Biochemist: The target is a flavodoxin-like domain-containing protein from Negativicutes, and the binder is a small helical protein.
Target sequence: MNSIVIYSSRTGNTKQVAEAIVGVLPEGTPCVPVNEAPADLSQYDVVFMGFWADQGNADKAAQAVLKRIDNEKVALFATLGVPPMMPHAKETMVAATGLLPNGQEPLGTFMCQGKVDPKVIEMMFKIFPDGHPHGRSAEREERHKQAASHPDANDLANAATFAKDILAKLG
Starting binder sequence: NKFEHMTREELKKELKKLKESVRLYKKAIRFLKKNDGKFSEYNRSMIYEYKRDLKETRREIREVARLL

This is the structural model for those sequences.
């Protein structure tokens, strides 16, 4: 069984998740950025493809690779700037899945939040007054406090579990 | 429609709130775009969210204006 992990990462979050995934795959499994992805992917039994969310879809570099993954068995993973339970996350994963050329359904998907700079969050709270839908609230302060630590150890453990679950399906 | 039962004075207050919200969304989007290189995933996610909210806010402005 041959696997490959391919990732598109701008600020390192998606790379971090890719490294957690490949760390539980067989020794010697390649883990490469999109610009080093082989042109011919036919030797791999499963392709793990990782991206970050941009404008409701995979980032553009990831899209170029997704469109040529004609392998039957694909696993998708991503990072984004909002919590993964928000509709934004599912919308992005649905759009990314739709780029696969053979209409294949991924064996599984995984998403987690990427690191957020508290200074940017504080600026958003300065822009939006209290009472505005995006203004400061106890709920938003707690959510953003947690966002500063993502991807955290639990996210990376969950990425590893995701990879193990994909391997089990290949079994 | 949440605006249909508002008085004329309530509609005027709501219109002012909605127009201010447009200005705030534009300001937030400009800031996030200007600072995109270092905070890309959050910035891109929030630009997406704010653009969607801005579009809805503009739709609401048109509805309130129609009722005035």
Structures and binding outcomes alike are computed, presumably reasonable guesses from a prediction model, and none of them has been measured. The first candidate carries S45->F, in the binder's second helix. Would it be preferred over the starting design for engaging the target?

Structural biologist: No, the starting design is predicted to bind better, so it stays as the working design. There, binder S45 hydrogen-bonds to the backbone of target G81 and packs against that glycine. F45 packs on target V82 and H88 instead, and the hydrogen bond is gone. Nearby, binder E49 loses its hydrogen bond to H88 and binder R52 its salt bridge with E91. A likely reason is that a large, nonpolar ring cannot replace a small polar side chain beside G81.

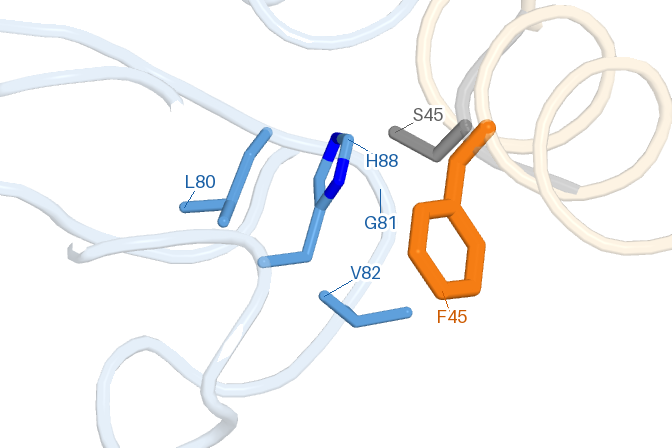
Close-up of S45->F, with the old side chain in gray, the new one in orange and target residues L80, G81, V82 and H88 in blue. Throughout, dashed lines are the polar contacts of just the one model drawn; the discussion ignores those that don't recur across predictions.

Biochemist: Next is K27->Q, in the first helix. Would that substitution tighten or loosen the grip on the target?

Structural biologist: Neither, by the prediction; the two come out about level, and K27 stays in the working design. Binder K27 packs on target I127, and Q27 does the same. The lysine's charge has no recorded partner on the target, which may be why losing it costs so little. Binder S40 also loses its packing on target R10, with no visible effect on the ranking.

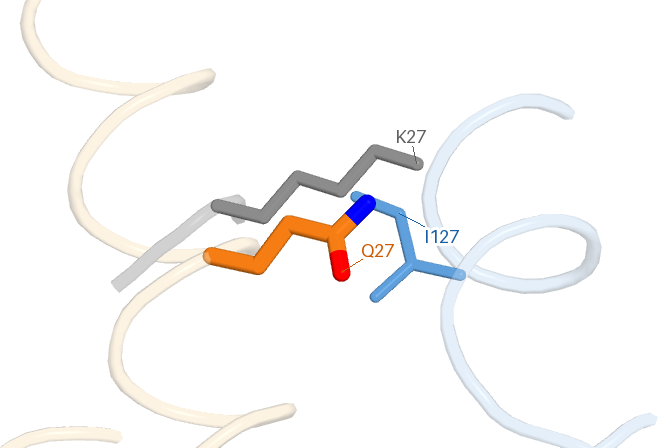
Close-up of K27->Q, with target residue I127.

Biochemist: The next candidate combines three substitutions: A28->Y in the first helix, and R44->Y and R52->N in the second. Does the binder hold the target better with them?

Structural biologist: No, it is predicted to bind worse, and the working design is unchanged. Y28 actually reaches more of the target than A28 did: it adds M123 and M124 to I127 and F128, plus a hydrogen bond to the backbone of V120. The other two positions lose contacts. R44 had a salt bridge with target D54 and packed on W52, whereas Y44 only packs on Q55. R52 had a salt bridge with target E91, and N52 has no steady contact. The lost charge pairs may outweigh what Y28 gains, but the three changes came together, so none can be blamed alone.

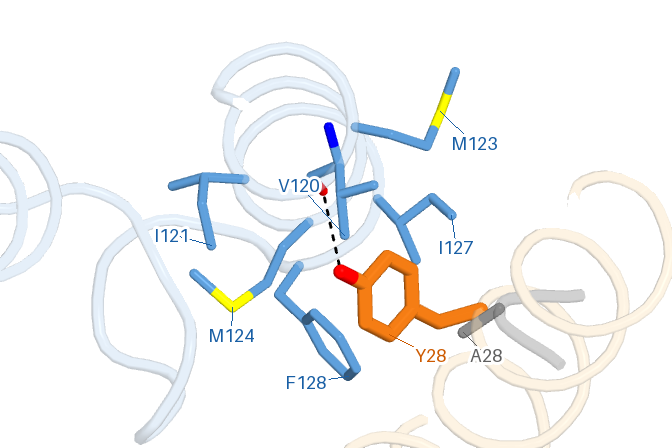
Close-up of A28->Y, with target residues V120, I121, M123, M124, I127 and F128.

Biochemist: Another triple: L24->I and A28->V in the first helix, with Y50->I in the second. Does it improve binding, or is it a liability?

Structural biologist: It's a liability, and a large one in the predictions; none of the three is kept. I24 still packs on target F128 and P129, and V28 still packs on I127 and F128, so those two sites look much as before. The clearest change is at position 50. Y50 packs on target M124, F128 and H134, while I50 makes only slight contact with M124 and F128. Loss of the aromatic ring is a plausible cause, though this candidate cannot isolate it.

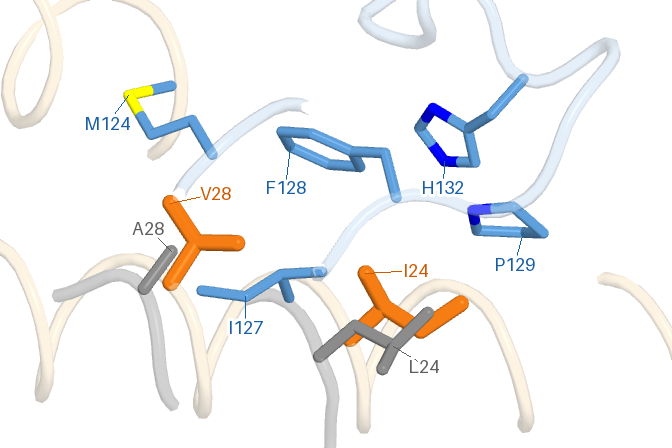
Close-up of L24->I and A28->V, with target residues M124, I127, F128, P129 and H132.

Biochemist: Now a single substitution in the loop between the helices, S40->T. Compared with the working design, has predicted binding to the target improved?

Structural biologist: No, it is expected to be on a par, and S40 stays. Binder S40 packs on target R10; T40 keeps that contact and adds W52. The swap is conservative, one small hydroxyl side chain for another, which fits a result with no clear change.

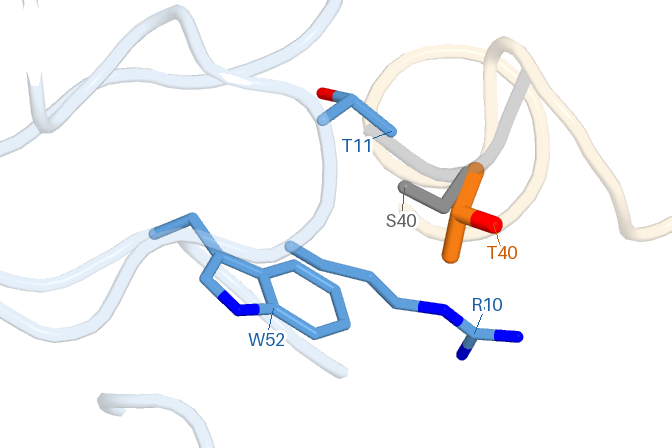
Close-up of S40->T, with target residues R10, T11 and W52.

Biochemist: K51->R sits in the second helix. Does that variant retain less affinity for the target than the working design?

Structural biologist: No, the predicted affinity is about the same, and K51 remains. K51 has only slight contact with target Q55, while R51 forms a hydrogen bond to it. The positive charge is kept, and one added hydrogen bond does not appear to count for much here.

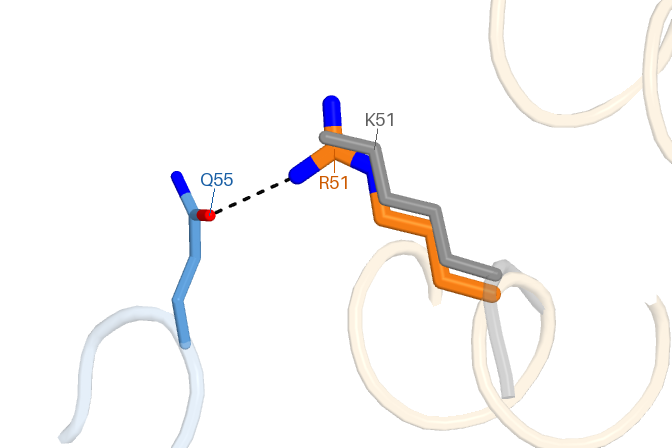
Close-up of K51->R, with target residue Q55.

Biochemist: Then Y42->I, also in the second helix. Would this variant be preferred over the working design?

Structural biologist: Yes, it is predicted to bind better, so I42 is carried forward into a new working design. Y42 packs on target G81, V116, V120 and I121. I42 packs on a different set: N13, T79, L80, G114, K115 and V116. Around it, binder M46 gains packing on V120 and M124, and binder E41 gains a hydrogen bond to T11. The smaller side chain probably fits closer among these residues and leaves M46 room to pack.

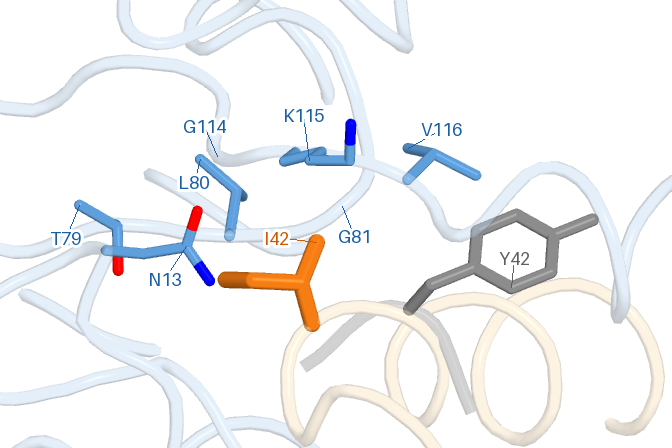
Close-up of Y42->I, with target residues N13, T79, L80, G81, G114, K115 and V116.

Biochemist: With I42 in place, the next candidate tries Y48->D, further along the same helix. Would it tighten or loosen the grip?

Structural biologist: Loosen it, according to the prediction, so Y48 stays. Y48 packs on target Q55, G56 and H88 and hydrogen-bonds to E91. D48 finds new hydrogen bonds to the backbone of Q55 and G56, but loses its contacts with H88 and E91. An acidic side chain is smaller, and its negative charge is a poor match for nearby E91.

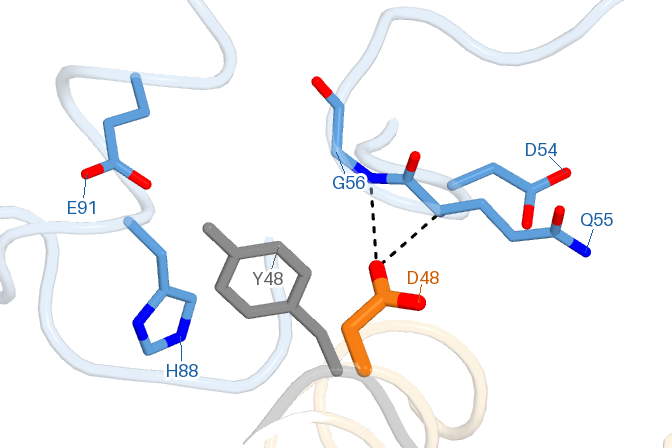
Close-up of Y48->D, with target residues D54, Q55, G56, H88 and E91.

Biochemist: Next, E41->S, at the start of the second helix. Does the binder bind the target better with it?

Structural biologist: No, the prediction is worse, and E41 stays. In the working design, binder E41 packs on target R10 and W52 and hydrogen-bonds to T11, both to its side chain and to its backbone. S41 leaves all of that and instead contacts V116 and D117, with a hydrogen bond to the backbone of D117. Binder I42 shifts too, losing its packing on K115 and V116. Serine is short and uncharged, so it probably cannot do the glutamate's work beside R10 and T11.

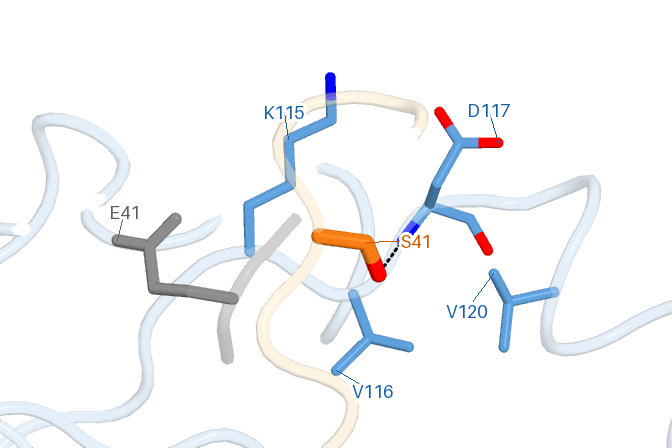
Close-up of E41->S, with the old binder laid onto the new pose and target residues K115, V116, D117 and V120.

Biochemist: Y50->S returns to a position seen earlier, this time alone. Does it improve binding, or is it a liability?

Structural biologist: It's a liability, with a large predicted loss, and Y50 is retained. Y50 packs on target M124, F128 and H134, while S50 makes only slight contact with M124. Gains nearby, such as binder A28 reaching M124 and binder F31 reaching I127, do not make up for it. Here the loss belongs to position 50 alone. It suggests that this patch needs a large aromatic side chain, and the earlier triple with I50 is consistent with that.

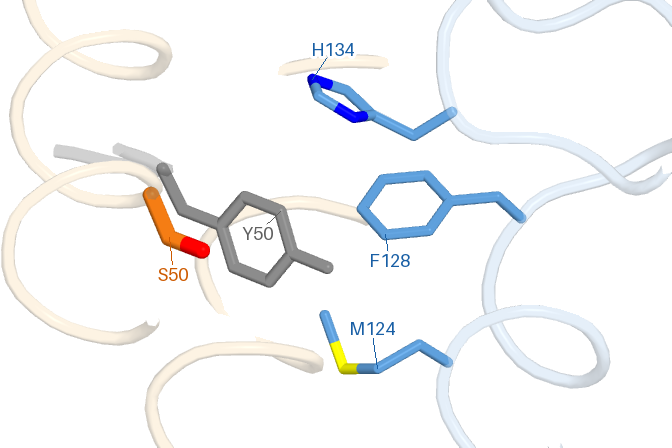
Close-up of Y50->S, with target residues M124, F128 and H134.

Biochemist: R44->M, in the second helix, is also tried singly. Compared with the working design, has predicted binding improved?

Structural biologist: No, it is expected to decline, so R44 stays. Binder R44 forms a salt bridge with target D54, packs on W52 and D54, and has a backbone hydrogen bond to Q55. M44 keeps only the packing on W52. Methionine is long enough to touch the tryptophan but has no charge to offer D54, which is the likeliest reason for the loss.

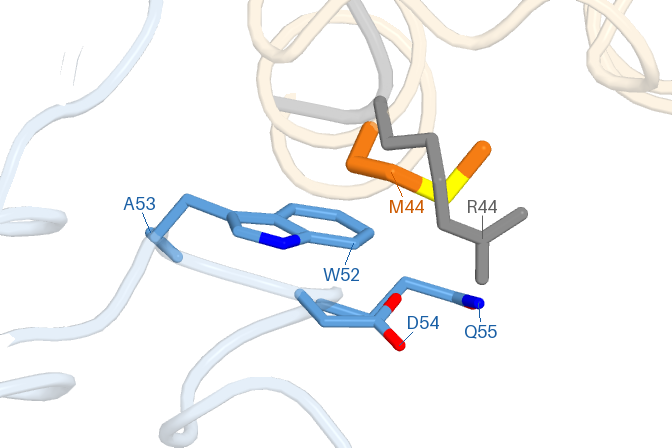
Close-up of R44->M, with target residues W52, A53, D54 and Q55.

Biochemist: The next candidate makes three substitutions: F31->W in the first helix, with I42->H and N43->H in the second. Does it retain less affinity than the working design?

Structural biologist: No, it is predicted to hold more, and all three are carried forward. W31 keeps F31's packing on target M123 and M124 and adds V120. H42 stays among N13, T79, L80, G114 and K115, adds G81, and hydrogen-bonds to N13 and T79, which isoleucine could not do. H43 still packs on V120, though N43's hydrogen bond to the backbone of D117 is lost. The new polar contacts at 42 and the larger ring at 31 are both reasonable explanations, but the candidate does not separate them.

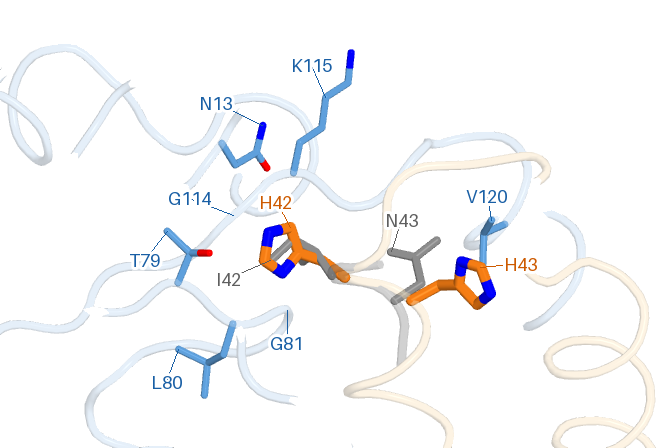
Close-up of I42->H and N43->H, with target residues N13, T79, L80, G81, G114, K115 and V120.

Biochemist: On that new working design comes another triple in the second helix: S45->L, Y48->S and R52->K. Would it be preferred?

Structural biologist: No, the working design is predicted to bind far better, and it stands. L45 packs on target V82 and H88 and loses the hydrogen bond to the backbone of G81, much as F45 did. S48 makes only slight contact with Q55, giving up G56, H88 and E91. K52 keeps the positive charge but has no steady contact, so the salt bridge with E91 goes. Several anchors disappear together, which fits a large loss without dividing the blame.

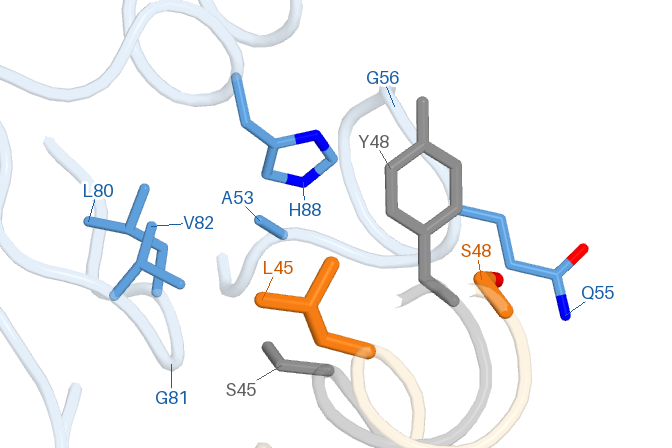
Close-up of S45->L and Y48->S, with target residues A53, Q55, G56, L80, G81, V82 and H88.

Biochemist: Y48->W comes next, together with R52->K and D53->E. Would these tighten or loosen the grip on the target?

Structural biologist: Loosen it, by the prediction, and none is kept. W48 still packs on target Q55, G56 and H88, but its hydrogen bond now goes to H88 rather than E91. K52 again lacks the salt bridge with E91, while E53 keeps D53's hydrogen bond to H134. Binder E49 also loses its contacts with H88. E91 is left without either of its partners, a likely part of the problem, though the substitutions are not separated.

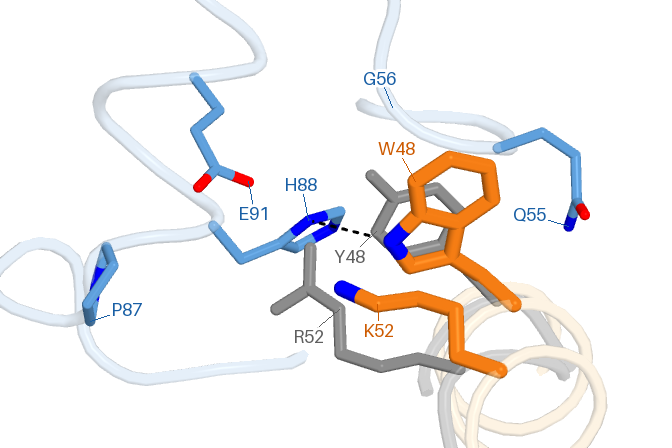
Close-up of Y48->W and R52->K, with target residues Q55, G56, P87, H88 and E91.

Biochemist: Back to the first helix with L24->F. Does the binder bind the target better with it?

Structural biologist: No, about the same in the predictions, and L24 stays. Both L24 and F24 pack on target F128 and P129. One nonpolar side chain replaces another on a nonpolar surface, so a neutral result is unsurprising.

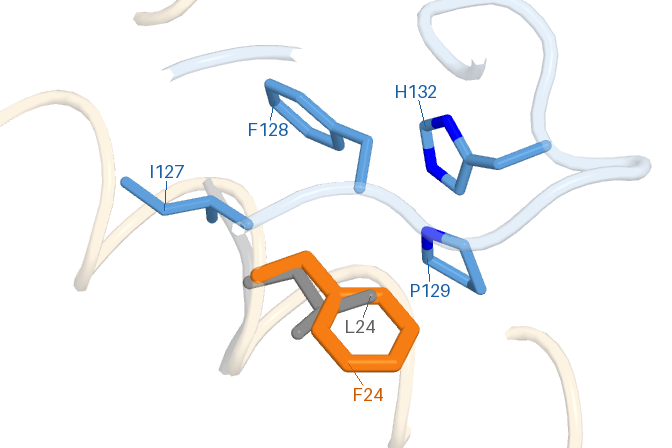
Close-up of L24->F, with target residues I127, F128, P129 and H132.

Biochemist: Then E41->F, S45->N and Y48->T together, all in the second helix. An improvement, or a liability?

Structural biologist: A liability, with a large predicted loss, and the working design is unchanged. F41 packs on target R10, T11 and W52 but cannot make E41's hydrogen bonds to R10 and T11. N45 has only slight contact with A53, Q55 and G81, without S45's hydrogen bond. T48 barely reaches Q55. Binder H42 also loses its packing on N13 and K115. Polar partners are lost at all three positions, and their separate shares remain unknown.

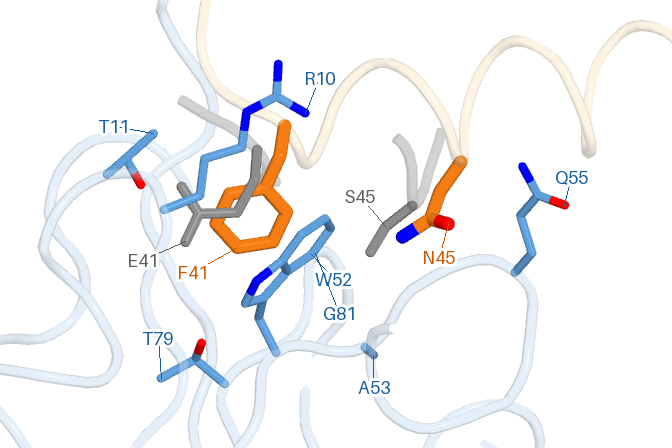
Close-up of E41->F and S45->N, with target residues R10, T11, W52, A53, Q55, T79 and G81.

Biochemist: Finally, Y48->F alone, which removes only the tyrosine's hydroxyl. Compared with the working design, has predicted binding improved?

Structural biologist: No, it is expected to decline, and Y48 stays. F48 packs on target Q55, G56 and H88 just as Y48 does, but the hydrogen bond to E91 is gone. Binder E49 also loses its contacts with H88, and E41 its hydrogen bond to the backbone of R10. The ring alone is apparently not enough; the hydroxyl seems to matter.

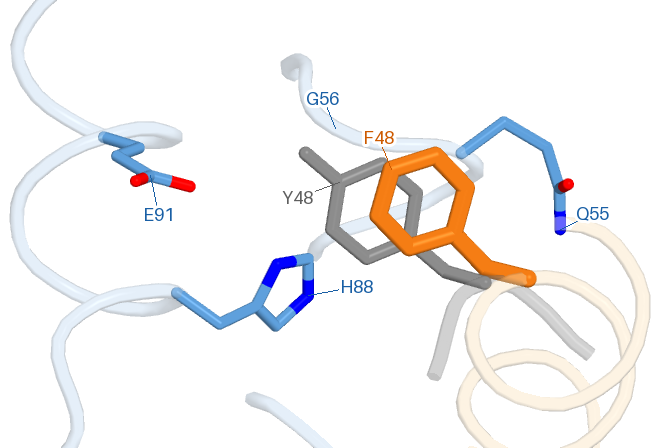
Close-up of Y48->F, with target residues Q55, G56, H88 and E91.

Biochemist: Which design ends up as the overall best, and how does it compare with the start?

Structural biologist: The best is the starting design with F31->W, Y42->H and N43->H, position 42 having passed through isoleucine on the way. It is predicted to bind far better than the start.
Final binder sequence: NKFEHMTREELKKELKKLKESVRLYKKAIRWLKKNDGKFSEHHRSMIYEYKRDLKETRREIREVARLL

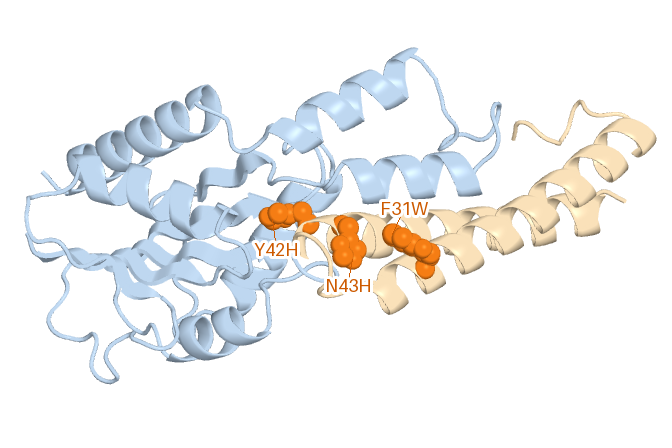
The whole final complex, with the target in pale blue, the binder in pale orange and the side chains that differ from the start as orange spheres.

Biochemist: So what does this target want from a binder?

Structural biologist: The predictions favor a second helix that carries most of the specific contacts. Position 50 wants a large aromatic against target M124, F128 and H134; serine there is very costly. Position 48 wants tyrosine, whose ring covers Q55, G56 and H88 while its hydroxyl reaches E91. None of the replacements tried there, alone or in combination, holds up. Position 44 wants a positive charge for D54, and position 41 wants glutamate for R10 and T11.

Position 45 favors a small side chain that can hydrogen-bond to the backbone of G81. Phenylalanine alone is worse there, and leucine and asparagine appear only in losing combinations. Position 42 does better with a side chain smaller than tyrosine. Isoleucine shows that alone, and histidine may add hydrogen bonds to N13 and T79, although it arrived with W31 and H43. R52 probably helps by pairing with E91, but it was never tested alone.

The first helix supplies nonpolar packing against M123, M124, I127, F128 and P129. Position 24 accepts leucine or phenylalanine, and tryptophan at 31 is a promising but unseparated choice. Positions 27, 40 and 51 tolerate the conservative changes tried. What to avoid is trading a paired polar or charged side chain for a merely greasy one, or shrinking the aromatics at 48 and 50.